# Side-chain substitutions in a minibinder against Micromonospora alkylhydroperoxidase

The target is an alkylhydroperoxidase from Micromonospora.

Target sequence: MTTLFAHATRRIGHSHFRYVRPVPIAAATGLVDTVYRRIEAEFGMLAPPLTLHAPAPPVLAASWSILREVMVAPGLVSRPEKEAVAAAVSLANNCPYCAEVHGTTLRGLVRGKDPEAIAAGRIADVADDRLRALAGWAAASAEAAGPAPFPRAQAPELVGTVLTFHYINRMVNVFLQESPLPPVRGFAREVVRRGAARVMRRLASSTPRSAHDTDDLLPAAELPDDLRWAAGRPTIANALARAARAIDEGGKRRLTTAARELVRAALRKPGRDPGTAPWLRERLATLPERDRPTARLALLTAVSSYRVTDTVIADLRGTGADDAALIEITSWASMTAARHIAGLQDTGDDLSGHHRG

Starting binder sequence: SVKETQYDVYEETVDAVLALMDRATVYLKNGGDVKDVLDEADAIFDDFEERMNAFDNKDDLEKRLEKIQKNFEKGMIDYDKKNTKEFKAAL

This is the structural model for those sequences.
């Protein structure tokens, strides 16, 4: 079913892309068509942060499955609480596109000044104790190992939201322009933002019509040990397991074992000034020259996604990489980073320990 | 209107916002408060949301929607260019 909002966002969404060509609705077939229809029906719009994945259909299905089960499906954690977490993660990742999306959505869902404070990164100014605690935890999620400010039963949804947006922010930083809004400034931008907030409130307040989960989009998979924090919510656990496998398979097609281990090592021990030219040069020197363009994109996506430049993409295109390759490489790096960060969270499970590397 | 569509509501909302932006220039120049303009914008958008709640389904009006959206984007961009070039912070 197509709503007026879905029609409007289809047009806006296509103008936001960098480096990859969007798959138009009219050209969508097979798994892409199936996932597009579900995104419209359940999320209410073909959001560019999801549709950018379409050149690699299993990765598109993976990204939707995670978002749908973690954030869209009803559960123990409210949508405003998840939006606050998403906004805080997005600011921490230097993802202005996502910070704007979730800040605007939060303004639609929560009255008062807390949405503005969260969107500005002014966590101390957040009046609601619960939102302040969640936003503070989320903002520090890549660095913190302290106790989670929520009951363990909520971990699948809240750690899942942190994982989801550490993943999505990286993909958006590479493949979308800086803003989901028209290129206006100042007062005019604020008027646009207020209209967008009403639209996002309506979309975010919708309960999915179908109780149908996403288990039919990808092959069954076992939940990896590093994702055990999700086990208490089977629909989230199944989505994560299937998505992690699909994304890992994409990464194996595009990255050598050595390149993948280089990314994992960089996440465990980033060292000084991750993502800078000297930092990249040092790490890439351990690889054959032919593997360096793919590894450069993967390293930057994982540690400093906002640093991916036209030159990085052009060098990789020079090796013959197509749109699917770009999506598979970056998706693998993004998920590897997101899973690493999710594993840092102390939820009362034994996640502080030995299998984080 | 008895035969009002979702696109009629959307088009009317865009027209109302653009008309507000036109009035805002004079209002602010004459010492008006920006908050008053933003409050009126909120009222327009609240009315839009309330009226949109009446619609569950919709005929294919994709071409009309594209025109409405292009007009909105152009109107807001044109306002921003005019405000940047012609009006100073002292307003």
């Amino acid at each position: 079913m197509t709503t007026l909002f879905a029609h409007a966002t289809r047009r806006i969404g296509h103008s936001h892309f960098r480096y990859v060509r969007p798959v138009p609705i009219a050209a969508a077939t097979g798994l892409v068509d199936t996932v597009y229809r579900r995104i419209e029906a359940e999320f209410g719009m073909l959001a560019p942060p999801l549709t950018l994945h379409a050149p690699a259909p299993p990765v598109l299905a993976a990204s939707w499955s995670i978002l749908r089960e973690v954030m869209v499906a009803p559960g123990l954690v409210s949508r405003p609480e998840k939006e606050a977490v998403a906004a805080a993660v997005s600011l921490a990742n230097n993802c202005p596109y996502c910070a704007e999306v979730h800040g605007t959505t939060l303004r639609g869902l929560v009255r008062g000044k807390d949405p503005e404070a969260i969107a500005a990164g002014r966590i101390a100014d957040v009046a609601d104790d619960r939102l302040r605690a969640l936003a503070g935890w989320a903002a520090a999620s890549a660095e913190a190992a302290g106790p989670a400010p929520f009951p363990r039963a909520q971990a699948p949804e809240l750690v899942g939201t942190v994982l989801t947006f550490h993943y999505i922010n990286r993909m958006v930083n590479v493949f979308l322009q800086e803003s989901p809004l028209p290129p206006v400034r100042g007062f005019a931008r604020e008027v646009v933002r207020r209209g967008a907030a009403r639209v996002m409130r309506r979309l975010a307040s919708s309960t999915p019509r179908s109780a149908h989960d996403t288990d039919d989009l990808l092959p069954a998979a076992e939940l990896p040990d590093d994702l055990r924090w999700a086990a208490g919510r089977p629909t989230i656990a199944n989505a994560l397991a299937r998505a992690a496998r699909a994304i890992d398979e994409g990464g194996k097609r595009r990255l050598t074992t050595a390149a993948r281990e280089l990314v994992r090592a960089a996440l465990r021990k980033p060292g000084r000034d991750p993502g800078t030219a000297p930092w990249l040069r040092e790490r890439l020197a351990t690889l054959p020259e032919r593997d360096r363009p793919t590894a450069r994109l993967a390293l930057l996506t994982a540690v400093s996604s906002y640093r991916v430049t036209d030159t990085v993409i052009a060098d990789l295109r020079g090796t013959g990489a197509d749109d699917a390759a770009l999506i598979e490489i970056t998706s693998w790096a993004s998920m590897t980073a997101a899973r690493h960060i999710a594993g840092l969270q102390d939820t009362g499970d034994d996640l502080s320990g030995h299998h984080r590397g | 209107s008895v035969k009002e569509t979702q696109y009629d509501v959307y088009e009317e909302t865009v027209d109302a916002v653009l008309a507000l932006m036109d009035r805002a220039t004079v209002y602010l120049k004459n010492g008006g408060d920006v908050k008053d303009v933003l409050d009126e914008a909120d009222a327009i958008f609240d009315d839009f949301e309330e009226r949109m709640n009446a619609f569950d389904n919709k005929d294919d009006l994709e071409k009309r929607l594209e025109k409405i959206q292009k007009n909105f984007e152009k109107g807001m961009i044109d306002y921003d260019k005019k405000n940047t070039k012609e009006f100073k912070a002292a307003l």

All structures and outcomes here come from computational prediction, and none has been confirmed by experiment.

## The arginine contacts and the patch around target F187

The first variant combines D46L and E62Y. In the starting design, D46 on binder helix 2 forms a salt bridge with target R198, while E62 on helix 3 only grazes target H7. The pair is predicted to bind far more weakly and is dropped. No reliable complex emerges, so the lost salt bridge is only a plausible cause.

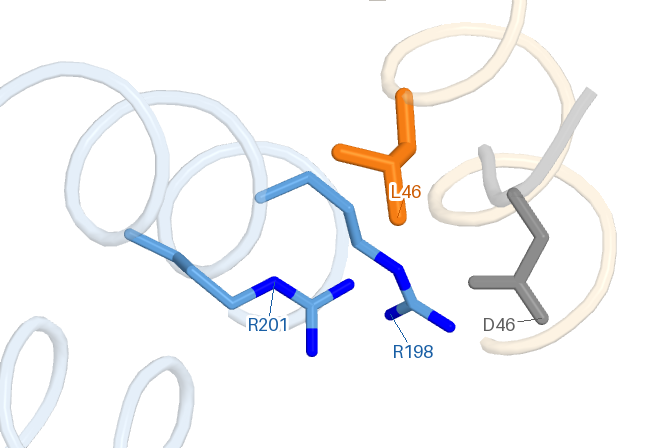
D46L overlaid on the parent's pose near target R198 and R201, with the old side chain gray, the new one orange and target residues blue. The close-ups each come from a single predicted structure, whose polar contacts are dashed; only those that persist from model to model count as bonds in the text.

Next come Q6Y, D46W and T84E. Binder Q6, on helix 1, rests against target L4, D46 pairs with target R198, and T84, on helix 3, hydrogen-bonds to target R185. Predicted binding is much weaker, with no dependable placement, and the parent stays. Both variants so far remove D46, which suggests that its charge matters, though neither isolates it.

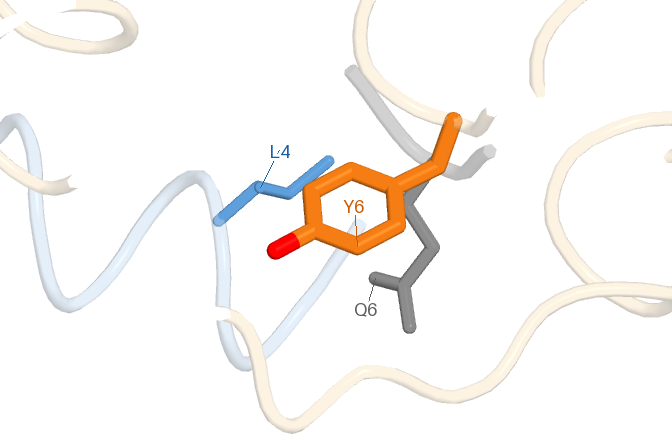
Q6Y beside target L4.

V37Y and D80F alter a helix 2 valine touching target F187 and a helix 3 aspartate that lies against target V184 and holds R185 by a salt bridge and a hydrogen bond to its backbone. This variant is predicted to bind more weakly and is set aside. Y37 still meets target F187, but F80 keeps only target V184, and binder Y79 loses F187. A ring probably cannot replace the aspartate's polar grip.

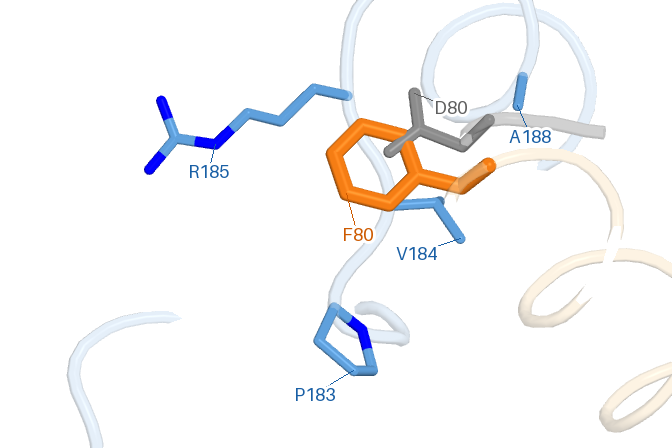
D80F with target P183, V184, R185 and A188.

Q6P and M21F both fall on helix 1, where Q6 contacts target L4 and M21 covers target F187, A188 and V191. The result is predicted to bind more tightly and becomes the parent. P6 hardly reaches L4, while F21 retains the methionine's partners, and binder L28 and A41 pick up target F187 and V191, respectively. A rigid ring may organize this hydrophobic patch better, although the proline could also contribute.

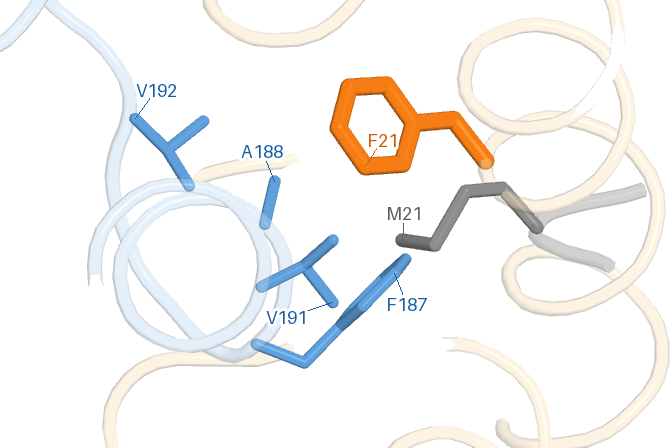
M21F among target F187, A188, V191 and V192.

F21Y and A24P change that same ring and a neighboring helix 1 alanine that sits against target F187. The model predicts far weaker binding and cannot settle on a complex, so neither is kept. Proline well inside a helix may disrupt its backbone hydrogen bonds, and the tyrosine hydroxyl may be costly to bury among nonpolar groups.

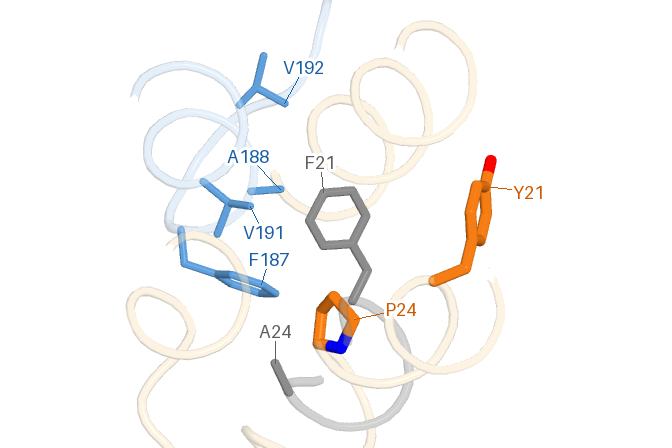
F21Y and A24P overlaid on the parent's pose, with target F187, A188, V191 and V192.

## Binder helix 2 and the target's R185 loop

M52L, N53D and D80R touch separate sites. On helix 2, M52 contacts target M1 and L4, and N53 hydrogen-bonds to target R202; D80 meets target V184 and the R185 backbone. Binding is expected to be far weaker, and the parent stands. There is no trustworthy pose to inspect, but placing an arginine beside target R185 could well cause repulsion.

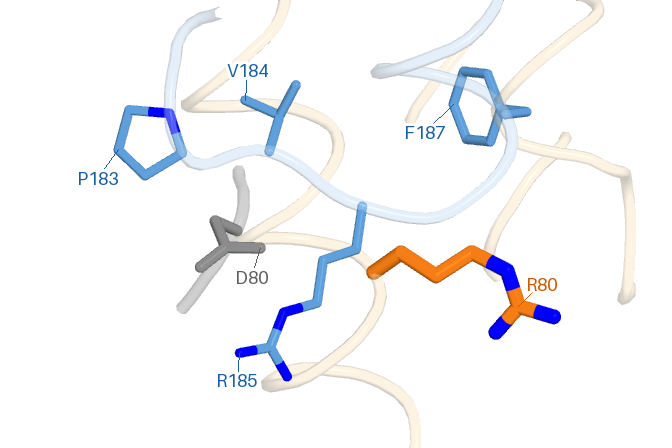
D80R overlaid on the parent's pose near target P183, V184, R185 and F187.

D42A and D80S remove two carboxylates: D42 on helix 2 bridges target R194 and R198, and D80 hydrogen-bonds to the target's R185 backbone. This pair is predicted to bind much more weakly, has no convincing docked position and is discarded. The arginine-rich surface seems to need acidic partners, though the two losses cannot be separated.

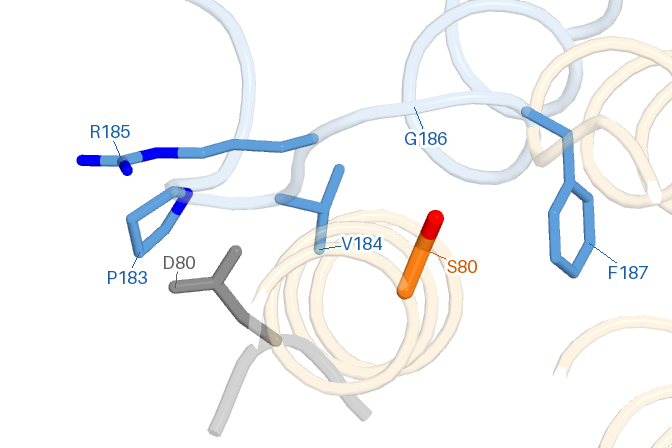
D80S overlaid on the parent's pose along the target loop from P183 to F187.

F45Y is tried with M52L. Binder F45, on helix 2, lies across target V191, R194, G195 and R198, and M52 touches target M1 and L4. Predicted binding tightens, and both substitutions carry forward. Y45 hydrogen-bonds to the target's V191 backbone and L52 keeps the methionine's contacts, while binder F21 and F87 lose touch with target F187. Either substitution could be responsible, but M52L now looks an unlikely cause of the earlier collapse alongside N53D and D80R.

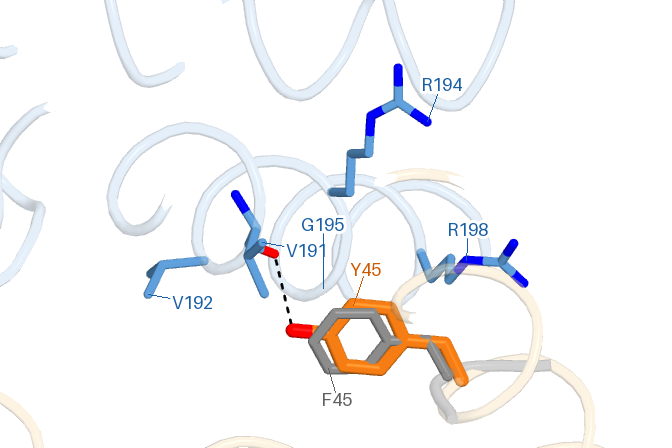
F45Y against target V191, V192, R194, G195 and R198.

## The target's N-terminal segment and helical arginines

Y45F removes the hydroxyl bonded to target V191, and L61N changes a binder loop residue with no persistent target contact. Together they are predicted to bind more tightly, giving a new parent. F45 resumes its earlier packing, and N61 makes no lasting contact, but nearby binder N57 gains hydrogen bonds to target T2 and T3, and L52 reaches target F5. L61N may act indirectly by reshaping the loop, and the hydroxyl at 45 appears dispensable.

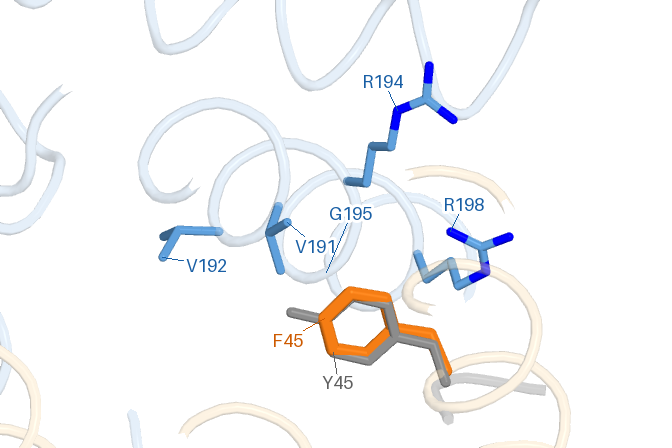
Y45F against target V191, V192, R194, G195 and R198.

Y10L, E49D and A90L place one substitution on each helix. Y10 brushes target L4, E49 forms salt bridges with target R198 and R201, and A90 has no regular partner. Tighter binding is predicted, and all three are retained. D49 now engages target R202 through a salt bridge and a backbone hydrogen bond, and binder Y79 gains a hydrogen bond to the target's R185 backbone. Neither leucine adds contact, so the shorter acid is an attractive explanation, but indirect effects remain possible.

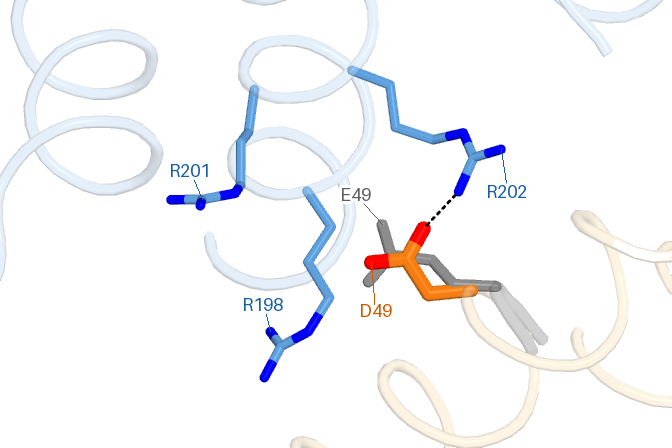
E49D with target R198, R201 and R202.

A24M and E62Y enlarge the alanine against target F187 and replace a glutamate that, in this parent, bridges target R10 and R11. The variant is predicted to bind more weakly and is not kept. M24 adds target A188, and Y62 rests on target H7 and hydrogen-bonds to it. Those gains apparently fail to repay the lost salt bridges and binder Y79's lost hold on target R185 and F187.

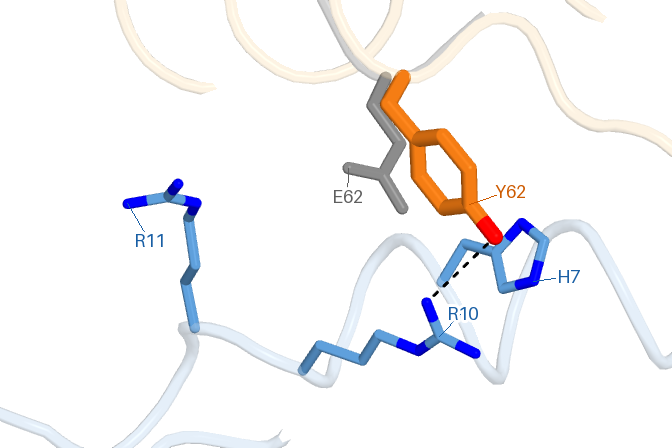
E62Y near target H7, R10 and R11.

D46Y and N57M replace the acid paired with target R198 and the loop asparagine that nestles against target T2 and T3, hydrogen-bonding to the latter. Modelled binding weakens, leaving the parent unchanged. Y46 leans on target R198 and M57 on target T3 and L4, but their polar bonds are gone. Binder D42 also loses its bridge to R198, while D49 gains one. Packing alone seems a poor exchange at these polar sites.

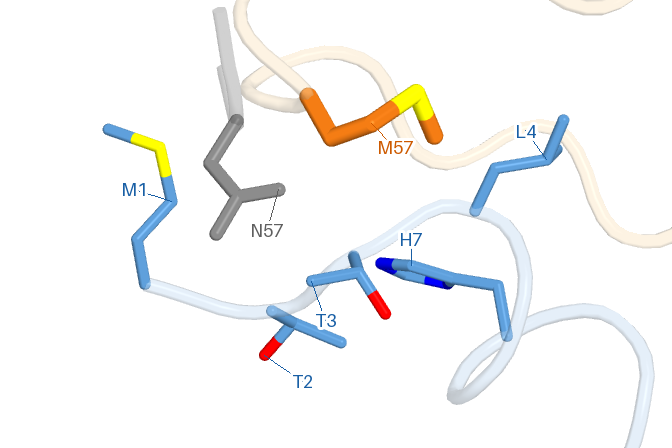
N57M beside target M1, T2, T3, L4 and H7.

## Binder helices 1 and 3

In the variant carrying F21I and Q69N, the old ring contacts target A188 and V191, and the old glutamine, on helix 3, hydrogen-bonds to the target's A8 backbone. The prediction is for weaker binding, so both are dropped. I21 touches target F187 and A188 but misses V191, and N69 loses the hydrogen bond. Both side chains may simply be too short.

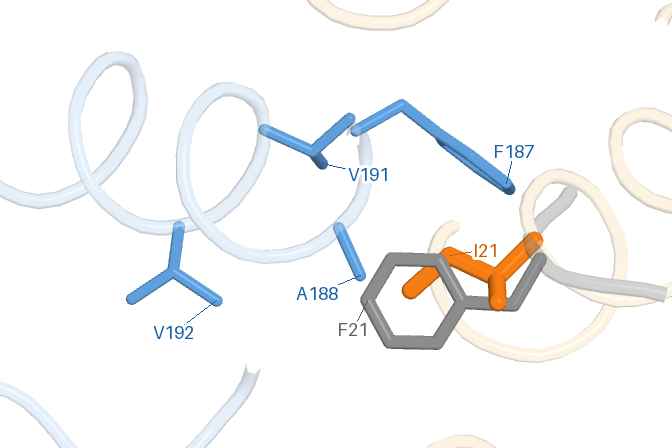
F21I among target F187, A188, V191 and V192.

V34K and M76F change a helix 2 valine that skims target F187 and a helix 3 methionine resting on target P182. This combination is predicted to bind more weakly and is left behind. K34 finds no stable partner, F76 contacts target V184 and V192, and binder Y79 and D80 both lose their hydrogen bonds to the target's R185 backbone. The stiffer ring may nudge that loop out of position.

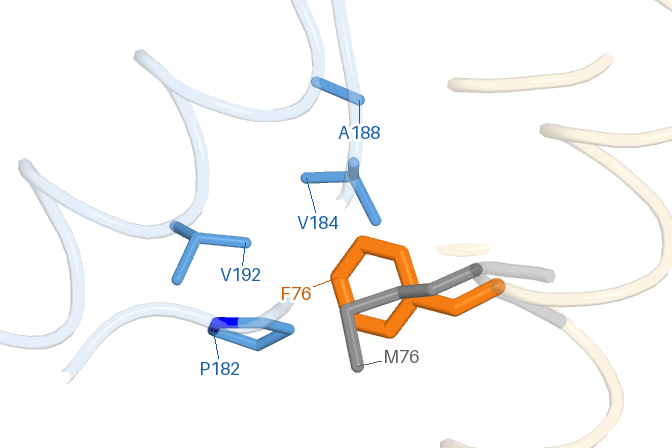
M76F with target P182, V184, A188 and V192.

L10Y and F72Y involve residues with only glancing contacts, L10 to target L4 and F72, on helix 3, to target V192. Far weaker binding is predicted, and the parent is retained. The binder adopts a different pose, with Y72 against target A6 and Y10 just reaching target L4 and V199. Earlier parents tolerated Y10, so suspicion falls on the added hydroxyl at 72, although the contacts do not explain the rearrangement.

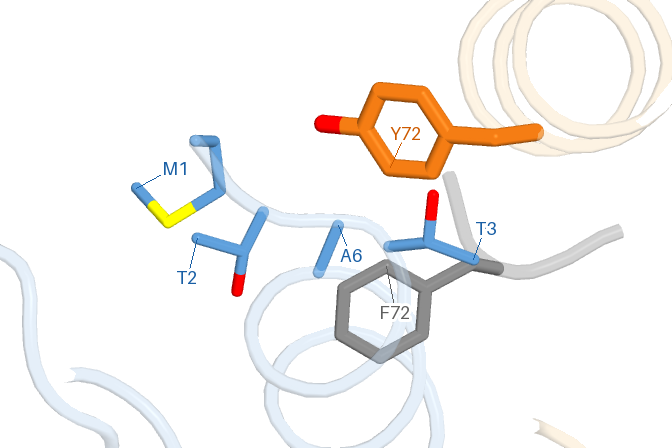
F72Y with the parent binder overlaid on the variant's pose, near target M1, T2, T3 and A6.

L10I is paired with Y79F. L10 scarcely meets target L4, whereas Y79, on helix 3, lies against target V184, F187 and A188 and hydrogen-bonds to the R185 backbone. The pair is predicted to bind more weakly and is not adopted. I10 makes fuller contact with target L4, but F79 keeps only target F187 and A188. Loss of the hydroxyl's backbone anchor is the likeliest reason.

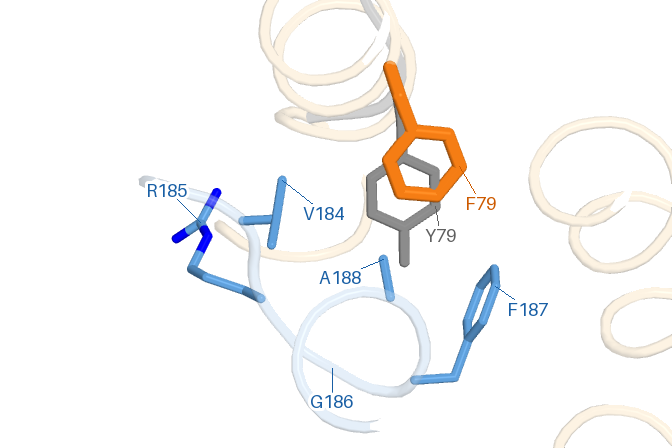
Y79F along target V184, R185, G186, F187 and A188.

## The whole interface

The best design carries Q6P, Y10L, M21F, E49D, M52L, L61N and A90L, with position 45 back at phenylalanine. It is predicted to bind far more tightly than the start, through a confidently modelled interface.

Final binder sequence: SVKETPYDVLEETVDAVLALFDRATVYLKNGGDVKDVLDEADAIFDDFDERLNAFDNKDDNEKRLEKIQKNFEKGMIDYDKKNTKEFKALL

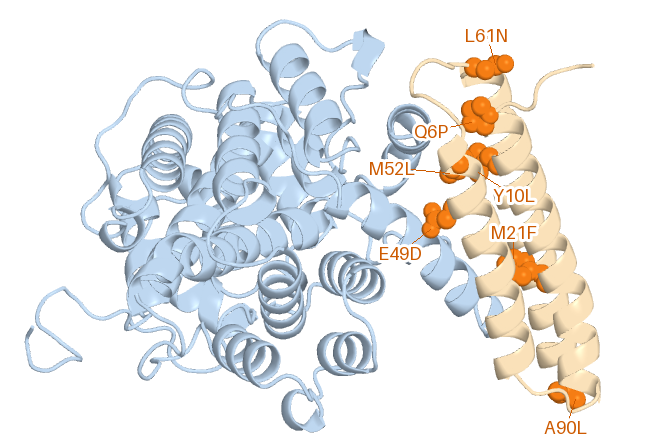
The final complex, with the target pale blue, the binder pale orange and side chains that differ from the start as orange spheres.

The predictions favor a hydrophobic center flanked by acids. Binder F21 and F45 supply rings for the target helix around A188, V191 and G195, while the aliphatic A24, L28 and V37 surround target F187. Flexible M76 suits target P182, and L52 covers target M1 and F5. For the target's arginines, the preferred partners are binder D42 and D46 at R194 and R198, D49 at R202, E62 and E66 at R10 and R11, and D80 at R185.

They also favor side chains that can hydrogen-bond to the target's backbone: asparagine at binder position 57, glutamine at 69, tyrosine at 79 and aspartate at 80. A polar residue at 61 may help the loop present N57.

The modelled results argue against replacing interface acids with neutral or positive residues, shortening 21 or 69, putting proline at 24, or adding hydroxyls to the rings at 21 and 72. Because every variant combines substitutions, each of these single-position preferences remains an inference.